# Nanobody substitutions against an actinomycete toxin

The target was a toxin from Actinomycetes, possibly a single domain of it: MEVKDSALKHGVRPEDIRHALVNVIIVHFFDDYRMVVGPARDGSLLEVAVNRSSEVIHAMPVRPKFLRRK

The starting nanobody, numbered sequentially along its chain: QVQLQESGGGLVQAGDSLRLSCAASGRTSSINRMGWFRQAPGKEREFVAASIDDTYYADSVKGRFTISRNNAKNTVYLQMNSLKPEDTAVYYCVAGSPRYYASPGIILFGFYWGQGTQVTVSS

Predicted complex (target, then binder):
């Protein structure tokens, strides 16, 4: 798993990104990436964007819009 | 194939408790997570709680709702305490085996969904 510098700017640690990606709750699919919702190690929910090359490009505390599914 | 059967919904007053149950049957050997989503009128389904390696909750229900499992019965429960009118929704059980591998890629499996059980909380 490669984590780009852009994914670290909100202070989410790589260990918590990995935890969220192993414990996926929701996946939202977009044209060029997917938004994965899963928990950090303390149980708080994260949004993690992963591009088509399986690089993590964004991670932060989940925004409410990503807790919903169509 | 997996079937999910929910029970325990009903009409209650604010402050009351309810316990939802969901039994999984069929080809359950690959199921490694169960959980609950809910859908209020006019809204999309939203995450409530999940039992995976540990238990996880939406912020709006933390401290009030507790998810638990009986693996021998392939059954998940949602204990809902201190219910509020905004908890009014159809509650859906979900189950599946979604996996995400860092390398060589991401493998995701679909979730199975129950038919839903109505929870109505009057003020």
């Amino acid at each position: 798993m490669e984590v780009k510098d852009s994914a670290l700017k909100h202070g989410v640690r790589p260990e918590d990104i990995r935890h969220a990606l192993v414990n996926v709750i929701i996946v939202h699919f977009f044209d060029d990436y997917r938004m994965v919702v899963g928990p950090a190690r303390d149980g708080s929910l994260l949004e993690v964007a992963v591009n088509r090359s399986s690089e993590v490009i964004h991670a932060m505390p989940v925004r409410p819009k990503f807790l919903r599914r169509k | 194939q997996v079937q999910l059967q929910e029970s325990g919904g009903g009409l209650v007053q604010a402050g009351d408790s309810l316990r939802l149950s969901c039994a999984a049957s069929g080809r359950t050997s690959s199921i490694n997570r169960m959980g609950w989503f809910r859908q209020a009128p006019g809204k999309e389904r939203e995450f409530v709680a999940a039992s995976i390696d540990d238990t996880y909750y939406a912020d709006s229900v933390k401290g009030r709702f507790t998810i638990s499992r009986n693996n021998a019965k392939n059954t998940v429960y949602l204990q809902m305490n201190s219910l509020k009118p905004e908890d009014t929704a159809v509650y859906y059980c979900v189950a599946g085996s979604p996996r995400y591998y860092a390398s060589p890629g991401i493998i995701l499996f679909g979730f199975y969904w129950g038919q839903g059980t109505q929870v109505t909380v009057s003020s």

All structures and binding outcomes here are computed predictions, with no experimental measurements behind them.

## Mutant 1: Gly105Ile

Gly105, in the binder's CDR3, had no steady contact with the target. With Gly105Ile, predicted affinity rose, and this mutant became the baseline. Ile105 only grazed target Ser54, which explained little, although replacing a flexible glycine may have steadied the loop.

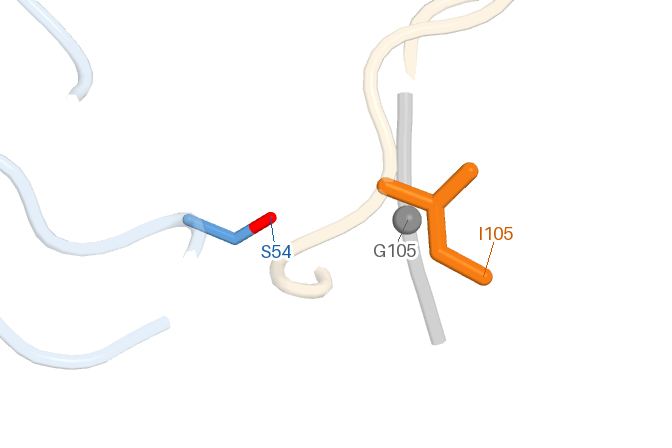
Gly105Ile near target Ser54, with the old side chain gray, the new one orange and target residues blue. In every panel, a dashed line is a polar contact in that particular model; only those that persist from model to model count as bonds in the text.

## Mutant 2: Phe109Ile and Phe111Met

In CDR3, Phe109 packed against target Val24, while Phe111 brushed target Ile25 and Arg69. The predicted affinity of this pair trailed far behind the baseline's. No reliable binding pose emerged, so neither substitution could be singled out, and both were dropped.

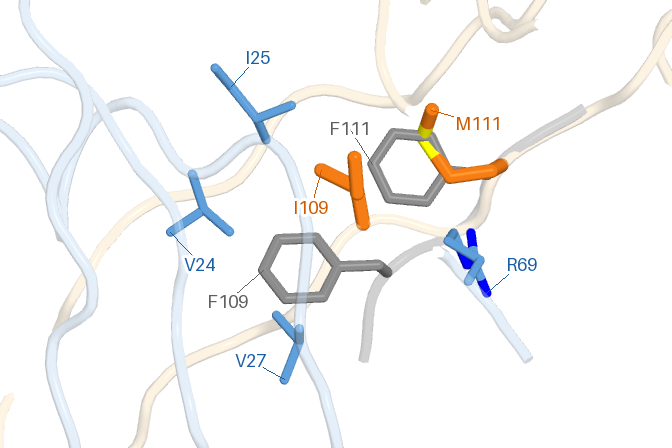
Phe109Ile and Phe111Met with target Val24, Ile25, Val27 and Arg69.

## Mutant 3: Asp53Thr and Tyr101Ser

Asp53 in CDR2 lightly touched target His19 and Asn23, and Tyr101 in CDR3 had no lasting contact. Binding was computed to be tighter, and both substitutions entered the baseline.

Thr53 hydrogen-bonded to target Asn23, a natural pairing of hydroxyl and amide, while Ser101 stayed off the target. Elsewhere, binder Tyr100 and Ile107 gained packing against target Val22 and Val36 respectively, and Ile105 made a backbone hydrogen bond to target Ser54. CDR3 seemed better seated, but the credit could not be divided between the substitutions.

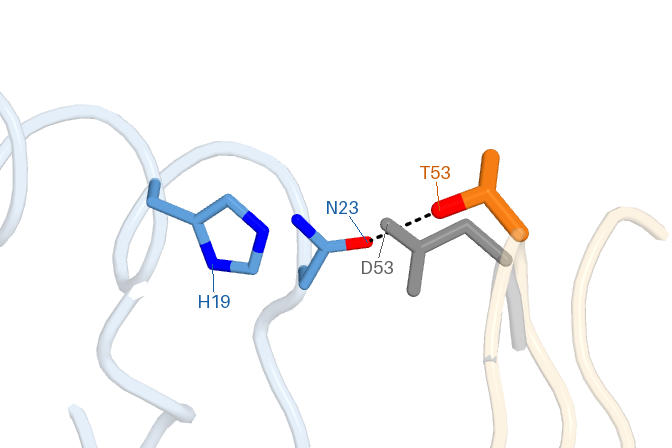
Asp53Thr with target His19 and Asn23.

## Mutant 4: Tyr57Ile and Pro104Ser

Tyr57 in CDR2 skimmed target Leu45, and Pro104 in CDR3 skimmed target Ser54. In predicted binding, the baseline held a large advantage over this mutant and was kept.

Ile57 had no stable contact, and Ser104 just reached target Arg34. Binder Phe109 picked up target Ile25 and Arg69, but the contacts newly gained by Tyr100, Ile105 and Ile107 vanished. Either substitution could have unseated the loop.

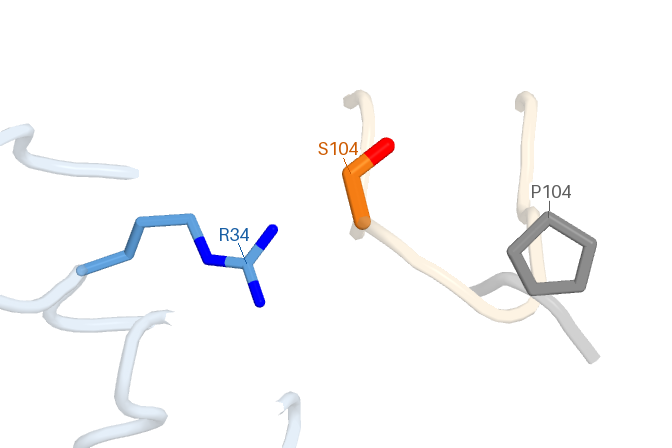
Pro104Ser with target Arg34.

## Mutant 5: Phe109Val

In the current baseline, Phe109 in CDR3 no longer touched the target consistently. With Phe109Val, modelled affinity rose, making this the new baseline. Val109 packed against target Val27 and Phe29. The compact side chain probably fitted a hydrophobic patch that the larger ring had not reached.

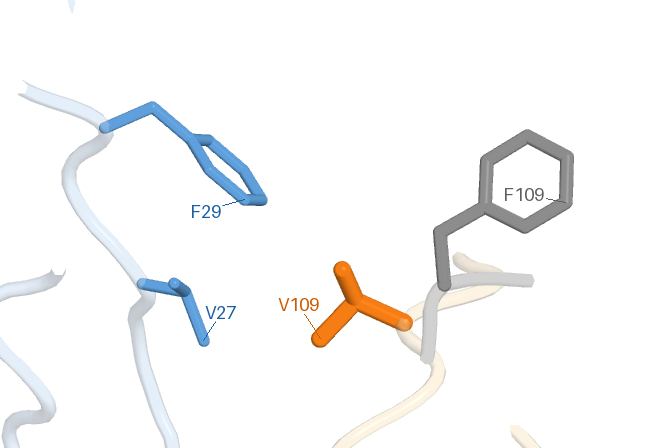
Phe109Val with target Val27 and Phe29.

## Mutant 6: Arg33Met and Thr53Leu

Arg33 in CDR1 hydrogen-bonded to the target backbone at Val22 and Val24, and Thr53 to target Asn23. The affinity expected from the double substitution fell far short of the baseline's, and it was discarded. No dependable pose was found. Neither new side chain could donate a hydrogen bond, which plausibly left this stretch of the target unanchored.

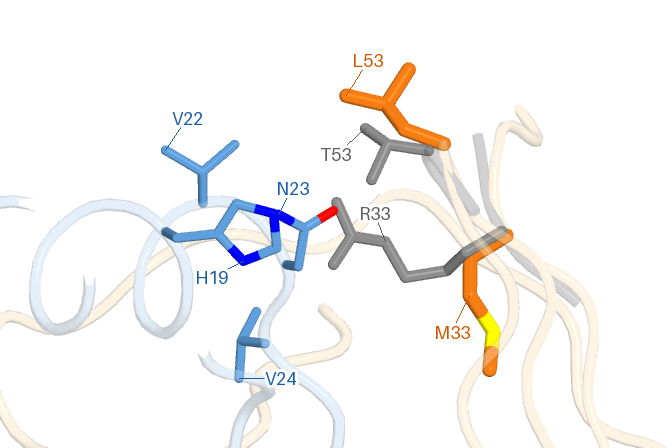
Arg33Met and Thr53Leu with target His19, Val22, Asn23 and Val24.

## Mutant 7: Ile105Ser

By now, Ile105 lay against target Leu21, Val50 and Ser54, with its backbone hydrogen bond to Ser54. The computation gave weaker binding for Ile105Ser, so isoleucine stayed.

Ser105 made only glancing contact with Ser54. The binder also lost the links from Arg33 to target Val22, Pro98 to target Val24, and Ala102 to target Met1. Serine was presumably too small and polar to cover the leucine and valine.

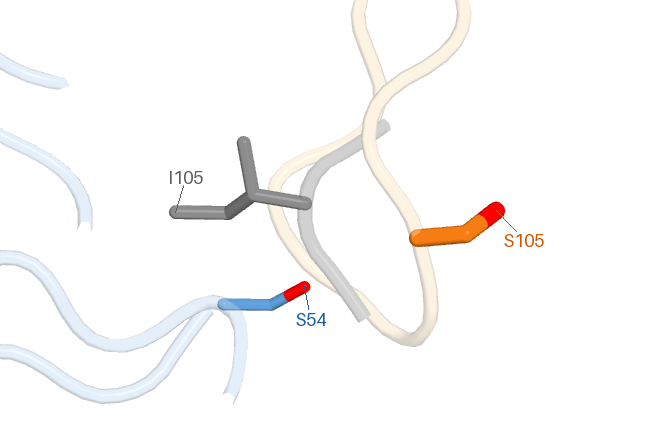
Ile105Ser with target Ser54.

## Mutant 8: Arg33Ile and Ile105Gly

Arg33 held the target backbone at Val22 and Val24, and Ile105 covered target Leu21, Val50 and Ser54. Predicted binding strongly favored the baseline, which was retained. The mutant had no credible pose, perhaps because it gave up a polar anchor and a hydrophobic one together.

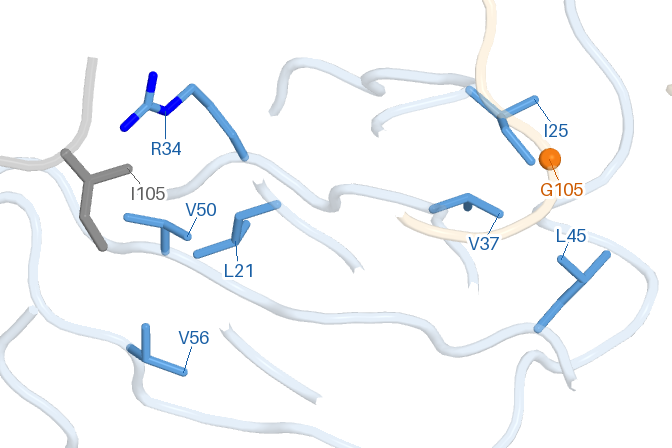
Ile105Gly with nearby target residues, including Leu21, Val50 and Val56.

## Mutant 9: Pro98Ile

Pro98 in CDR3 rested on target Val24. With Pro98Ile, predicted affinity fell sharply, and proline was kept.

Ile98 still packed against Val24, but hydrogen bonds disappeared between binder Arg33 and target Val22, binder Arg45 and target Lys70, and binder Ala102 and target Met1. Such scattered losses suggested that proline's constrained backbone had been shaping the loop.

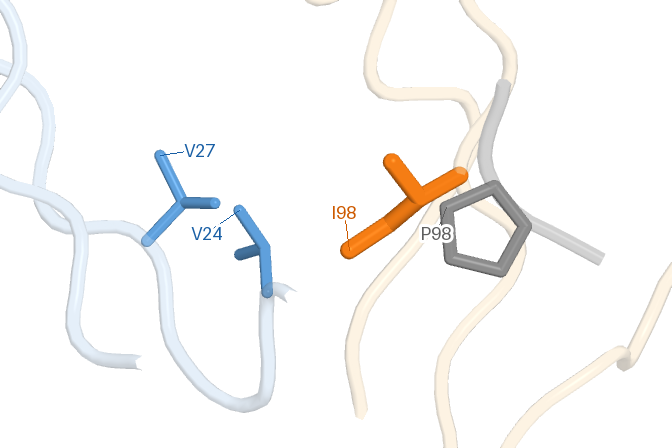
Pro98Ile with target Val24 and Val27.

## Mutant 10: Pro104Ala and Ile107Glu

In CDR3, Pro104 grazed target Ser54, and Ile107 sat against target Val24 and Val36. The pair's modelled affinity trailed the baseline's, so neither was adopted.

Ala104 still grazed Ser54, whereas Glu107 had no steady contact. Binder Thr53 gained packing on target Asn23, but Pro98 and Ala102 lost their target contacts. A carboxylate is a poor partner for valines, although the lost proline may also have mattered.

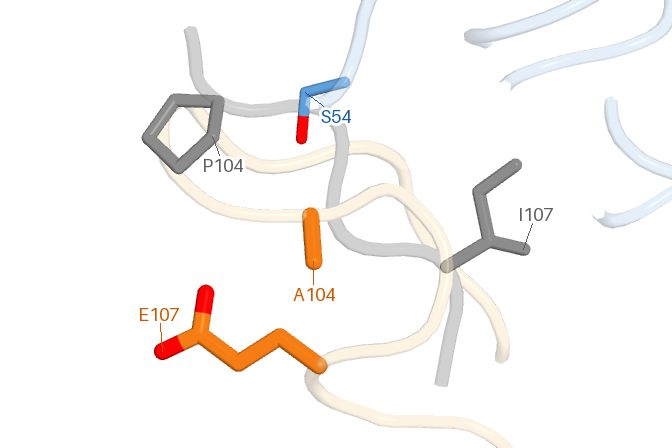
Ile107Glu and Pro104Ala with target Ser54.

## Mutant 11: Ile52Thr and Ser103Ala

Ile52 in CDR2 packed against target Asn23, and Ser103 in CDR3 had no regular contact. Binding was computed to be much weaker, and the baseline stood.

Thr52 hydrogen-bonded to Asn23, and Ala103 remained off the target. Binder Glu44 gained a salt bridge to target Arg68 and Ile105 reached target Met1, while Arg45 lost target Lys70 and Ile107 lost target Val24. This mutant alone could not show which substitution was responsible.

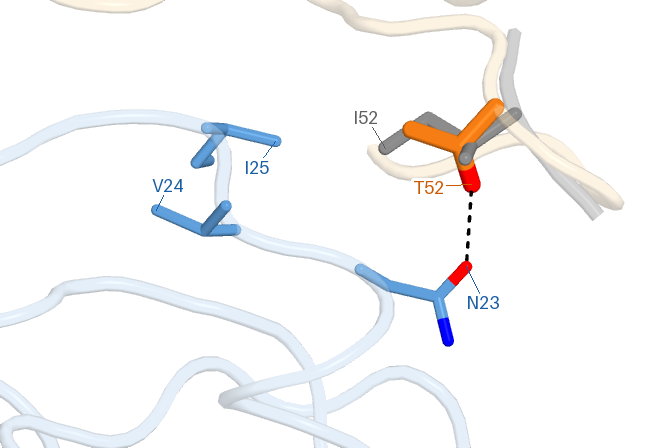
Ile52Thr with target Asn23, Val24 and Ile25.

## Mutant 12: Ile52Tyr and Arg99Gly

Ile52 leaned on target Asn23, while Arg99 in CDR3 had no stable target contact. The baseline came out far ahead in predicted binding and was kept. No convincing pose emerged. Tyrosine may have crowded the site, or glycine may have loosened CDR3.

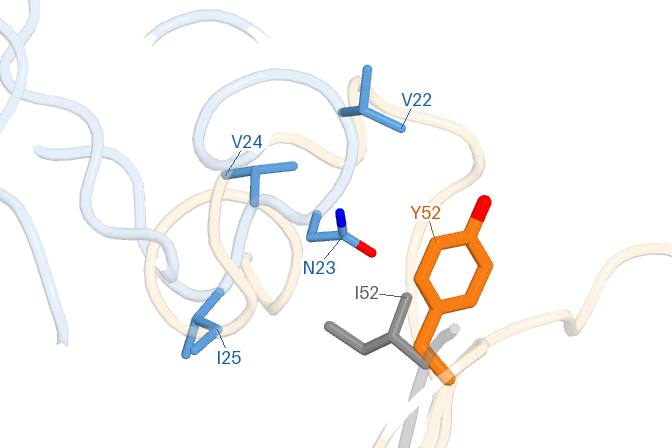
Ile52Tyr with target Val22, Asn23, Val24 and Ile25.

## Mutant 13: Phe111Trp

Phe111 in CDR3 lightly touched target Val24 and Ile25. With Phe111Trp, predicted affinity stayed about where it was, and the baseline was unchanged.

Trp111 hydrogen-bonded to the backbone of target Ile25, presumably through its indole NH, and binder Val109 gained target Val24. Meanwhile, Arg33 lost its bond to target Val22, and Pro98 and Ala102 lost their target contacts. Gains and losses apparently cancelled.

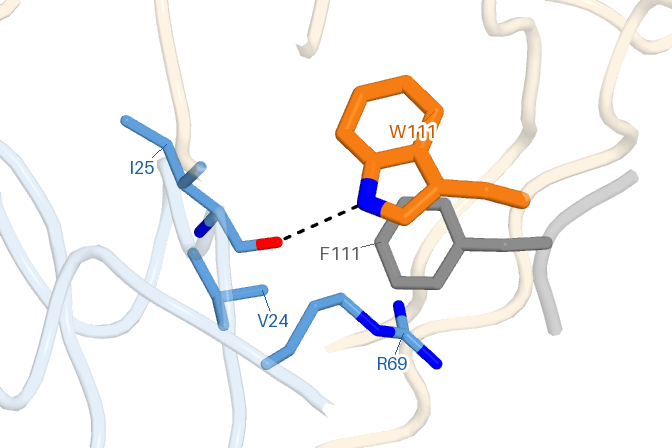
Phe111Trp with target Val24, Ile25 and Arg69.

## Mutant 14: Pro98Val

Pro98 packed against target Val24. The predicted affinity conferred by Pro98Val lagged far behind the baseline's, so it was rejected.

Val98 kept that contact, binder Ala50 reached target Ile25, and binder Tyr100 hydrogen-bonded to the target backbone at Leu21 and Val22. Yet the same hydrogen bonds broke as with Pro98Ile, again pointing to a structural role for proline.

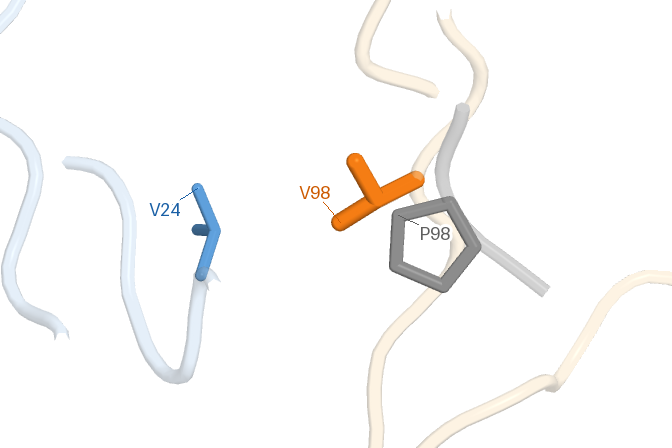
Pro98Val with target Val24.

## Mutant 15: Tyr56Phe

Tyr56 in CDR2 lay against target His19, Pro39 and Gly43. Much weaker binding was computed for Tyr56Phe, and tyrosine stayed.

Phe56 touched the same residues. Binder Ile105 gained target Met1, and Pro98 lost target Val24. The hydroxyl seemed to matter, but the contacts did not explain why.

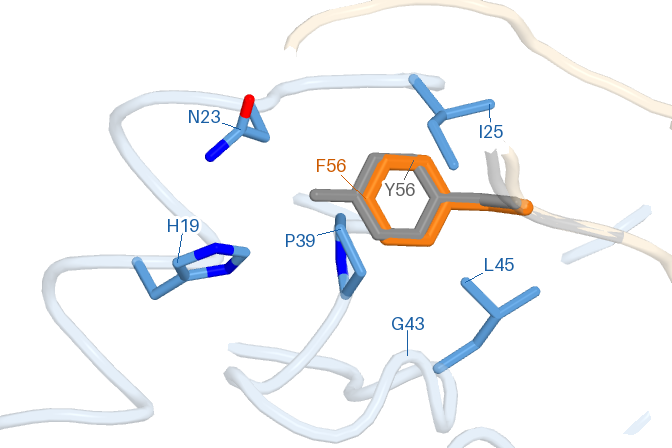
Tyr56Phe with nearby target residues, including His19, Pro39 and Gly43.

## Mutant 16: Arg33Ser and Tyr57His

Arg33 bonded to the target backbone at Val22 and Val24, and Tyr57 brushed target Leu45. The baseline kept its place with a wide lead in predicted binding. The mutant yielded no trustworthy pose. Serine probably lacked arginine's reach, though His57 could have contributed.

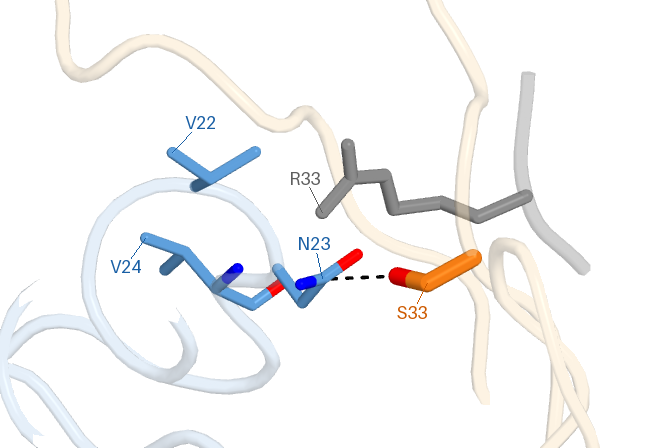
Arg33Ser with target Val22, Asn23 and Val24.

## Mutant 17: Tyr56Lys

The ring of Tyr56 covered target His19, Pro39 and Gly43. With Tyr56Lys, modelled affinity dropped steeply, and the substitution was set aside. No reliable pose was obtained. A flexible, charged chain likely could not replace the flat ring, and Tyr56Phe had suggested that even a ring was insufficient without the hydroxyl.

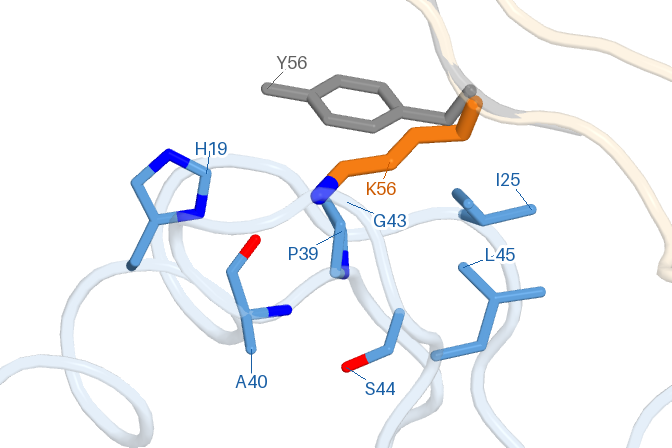
Tyr56Lys with nearby target residues, including His19, Pro39 and Gly43.

## Mutant 18: Ile52Thr

This substitution, now made alone, replaced the isoleucine resting on target Asn23. Its predicted affinity trailed the baseline's by a large margin, so Ile52 remained.

Thr52 again hydrogen-bonded to Asn23, binder Glu44 paired with target Arg68, and binder Ala50 met target Ile25. However, Tyr56 lost target His19, and Ile107 lost target Val24. Ile52Thr was therefore enough to account for mutant 11, perhaps because isoleucine's shape helped position its neighbors.

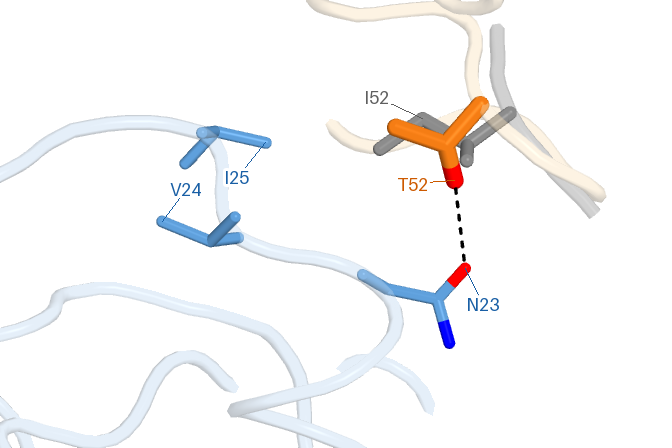
Ile52Thr with target Asn23, Val24 and Ile25.

## Mutant 19: Ile52Leu and Ile107Tyr

Ile52 contacted target Asn23, and Ile107 contacted target Val24 and Val36. Computed binding was far weaker, and neither substitution was carried forward.

Leu52 still packed against Asn23, but Tyr107 found no steady contact. Binder Glu44 paired with target Arg68, and Tyr56 traded target His19 for Ile25. Arg33 lost its hydrogen bond to target Val22, as did Thr53 to target Asn23. Tyrosine may have been too bulky, but leucine's different branching could also have hurt.

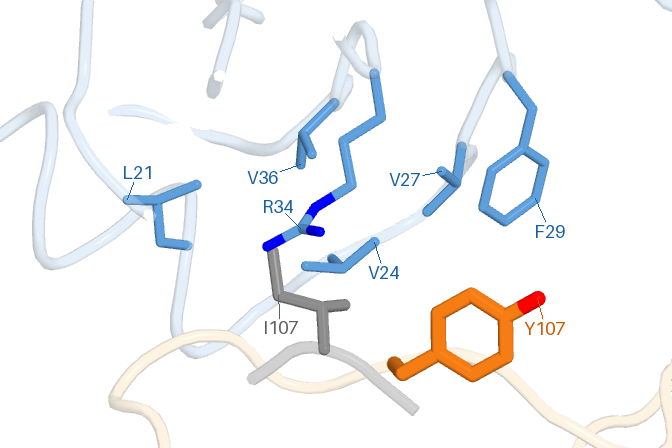
Ile107Tyr with nearby target residues, including Val24 and Val36.

## What this target wants from a binder

The best design was mutant 5, carrying Asp53Thr, Tyr101Ser, Gly105Ile and Phe109Val. It had a confidently modelled interface and was predicted to bind far better than the starting nanobody.

Its sequence: QVQLQESGGGLVQAGDSLRLSCAASGRTSSINRMGWFRQAPGKEREFVAASITDTYYADSVKGRFTISRNNAKNTVYLQMNSLKPEDTAVYYCVAGSPRYSASPIIILVGFYWGQGTQVTVSS

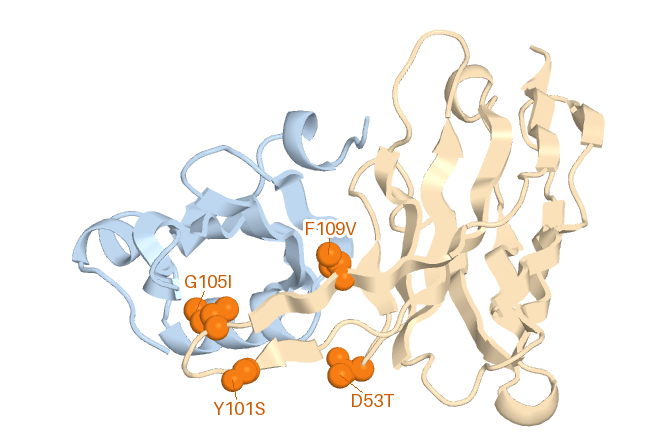
The final complex, with the target pale blue, the binder pale orange and side chains that differ from the start as orange spheres.

The predictions favored branched hydrophobic side chains in CDR3: Ile105 against target Leu21 and Val50, Ile107 against target Val24 and Val36, and Val109 against target Val27 and Phe29. They also favored Pro98, probably for loop shape, while position 111 accepted either phenylalanine or tryptophan.

Around target Val22 to Val24, the preferred binder combination was Arg33 bonding to the backbone, Thr53 bonding to Asn23, and Ile52 packing against it, with Tyr56 nearby on target His19, Pro39 and Gly43. Arg33 and Thr53 were only ever changed alongside other residues, so their individual importance was less certain. Binder framework residues Phe37, Glu44, Arg45, Phe47 and Trp113, never varied, held the target's Leu67 to Lys70 tail, with Phe37 and Phe47 also covering target Ile26 and Ile25.

The predictions argued against replacing Ile52, Tyr56 or Pro98, even conservatively, against shrinking Ile105 and, more tentatively, against charge or bulk at 107. An added hydrogen bond or salt bridge did not improve predicted binding when existing contacts were lost with it.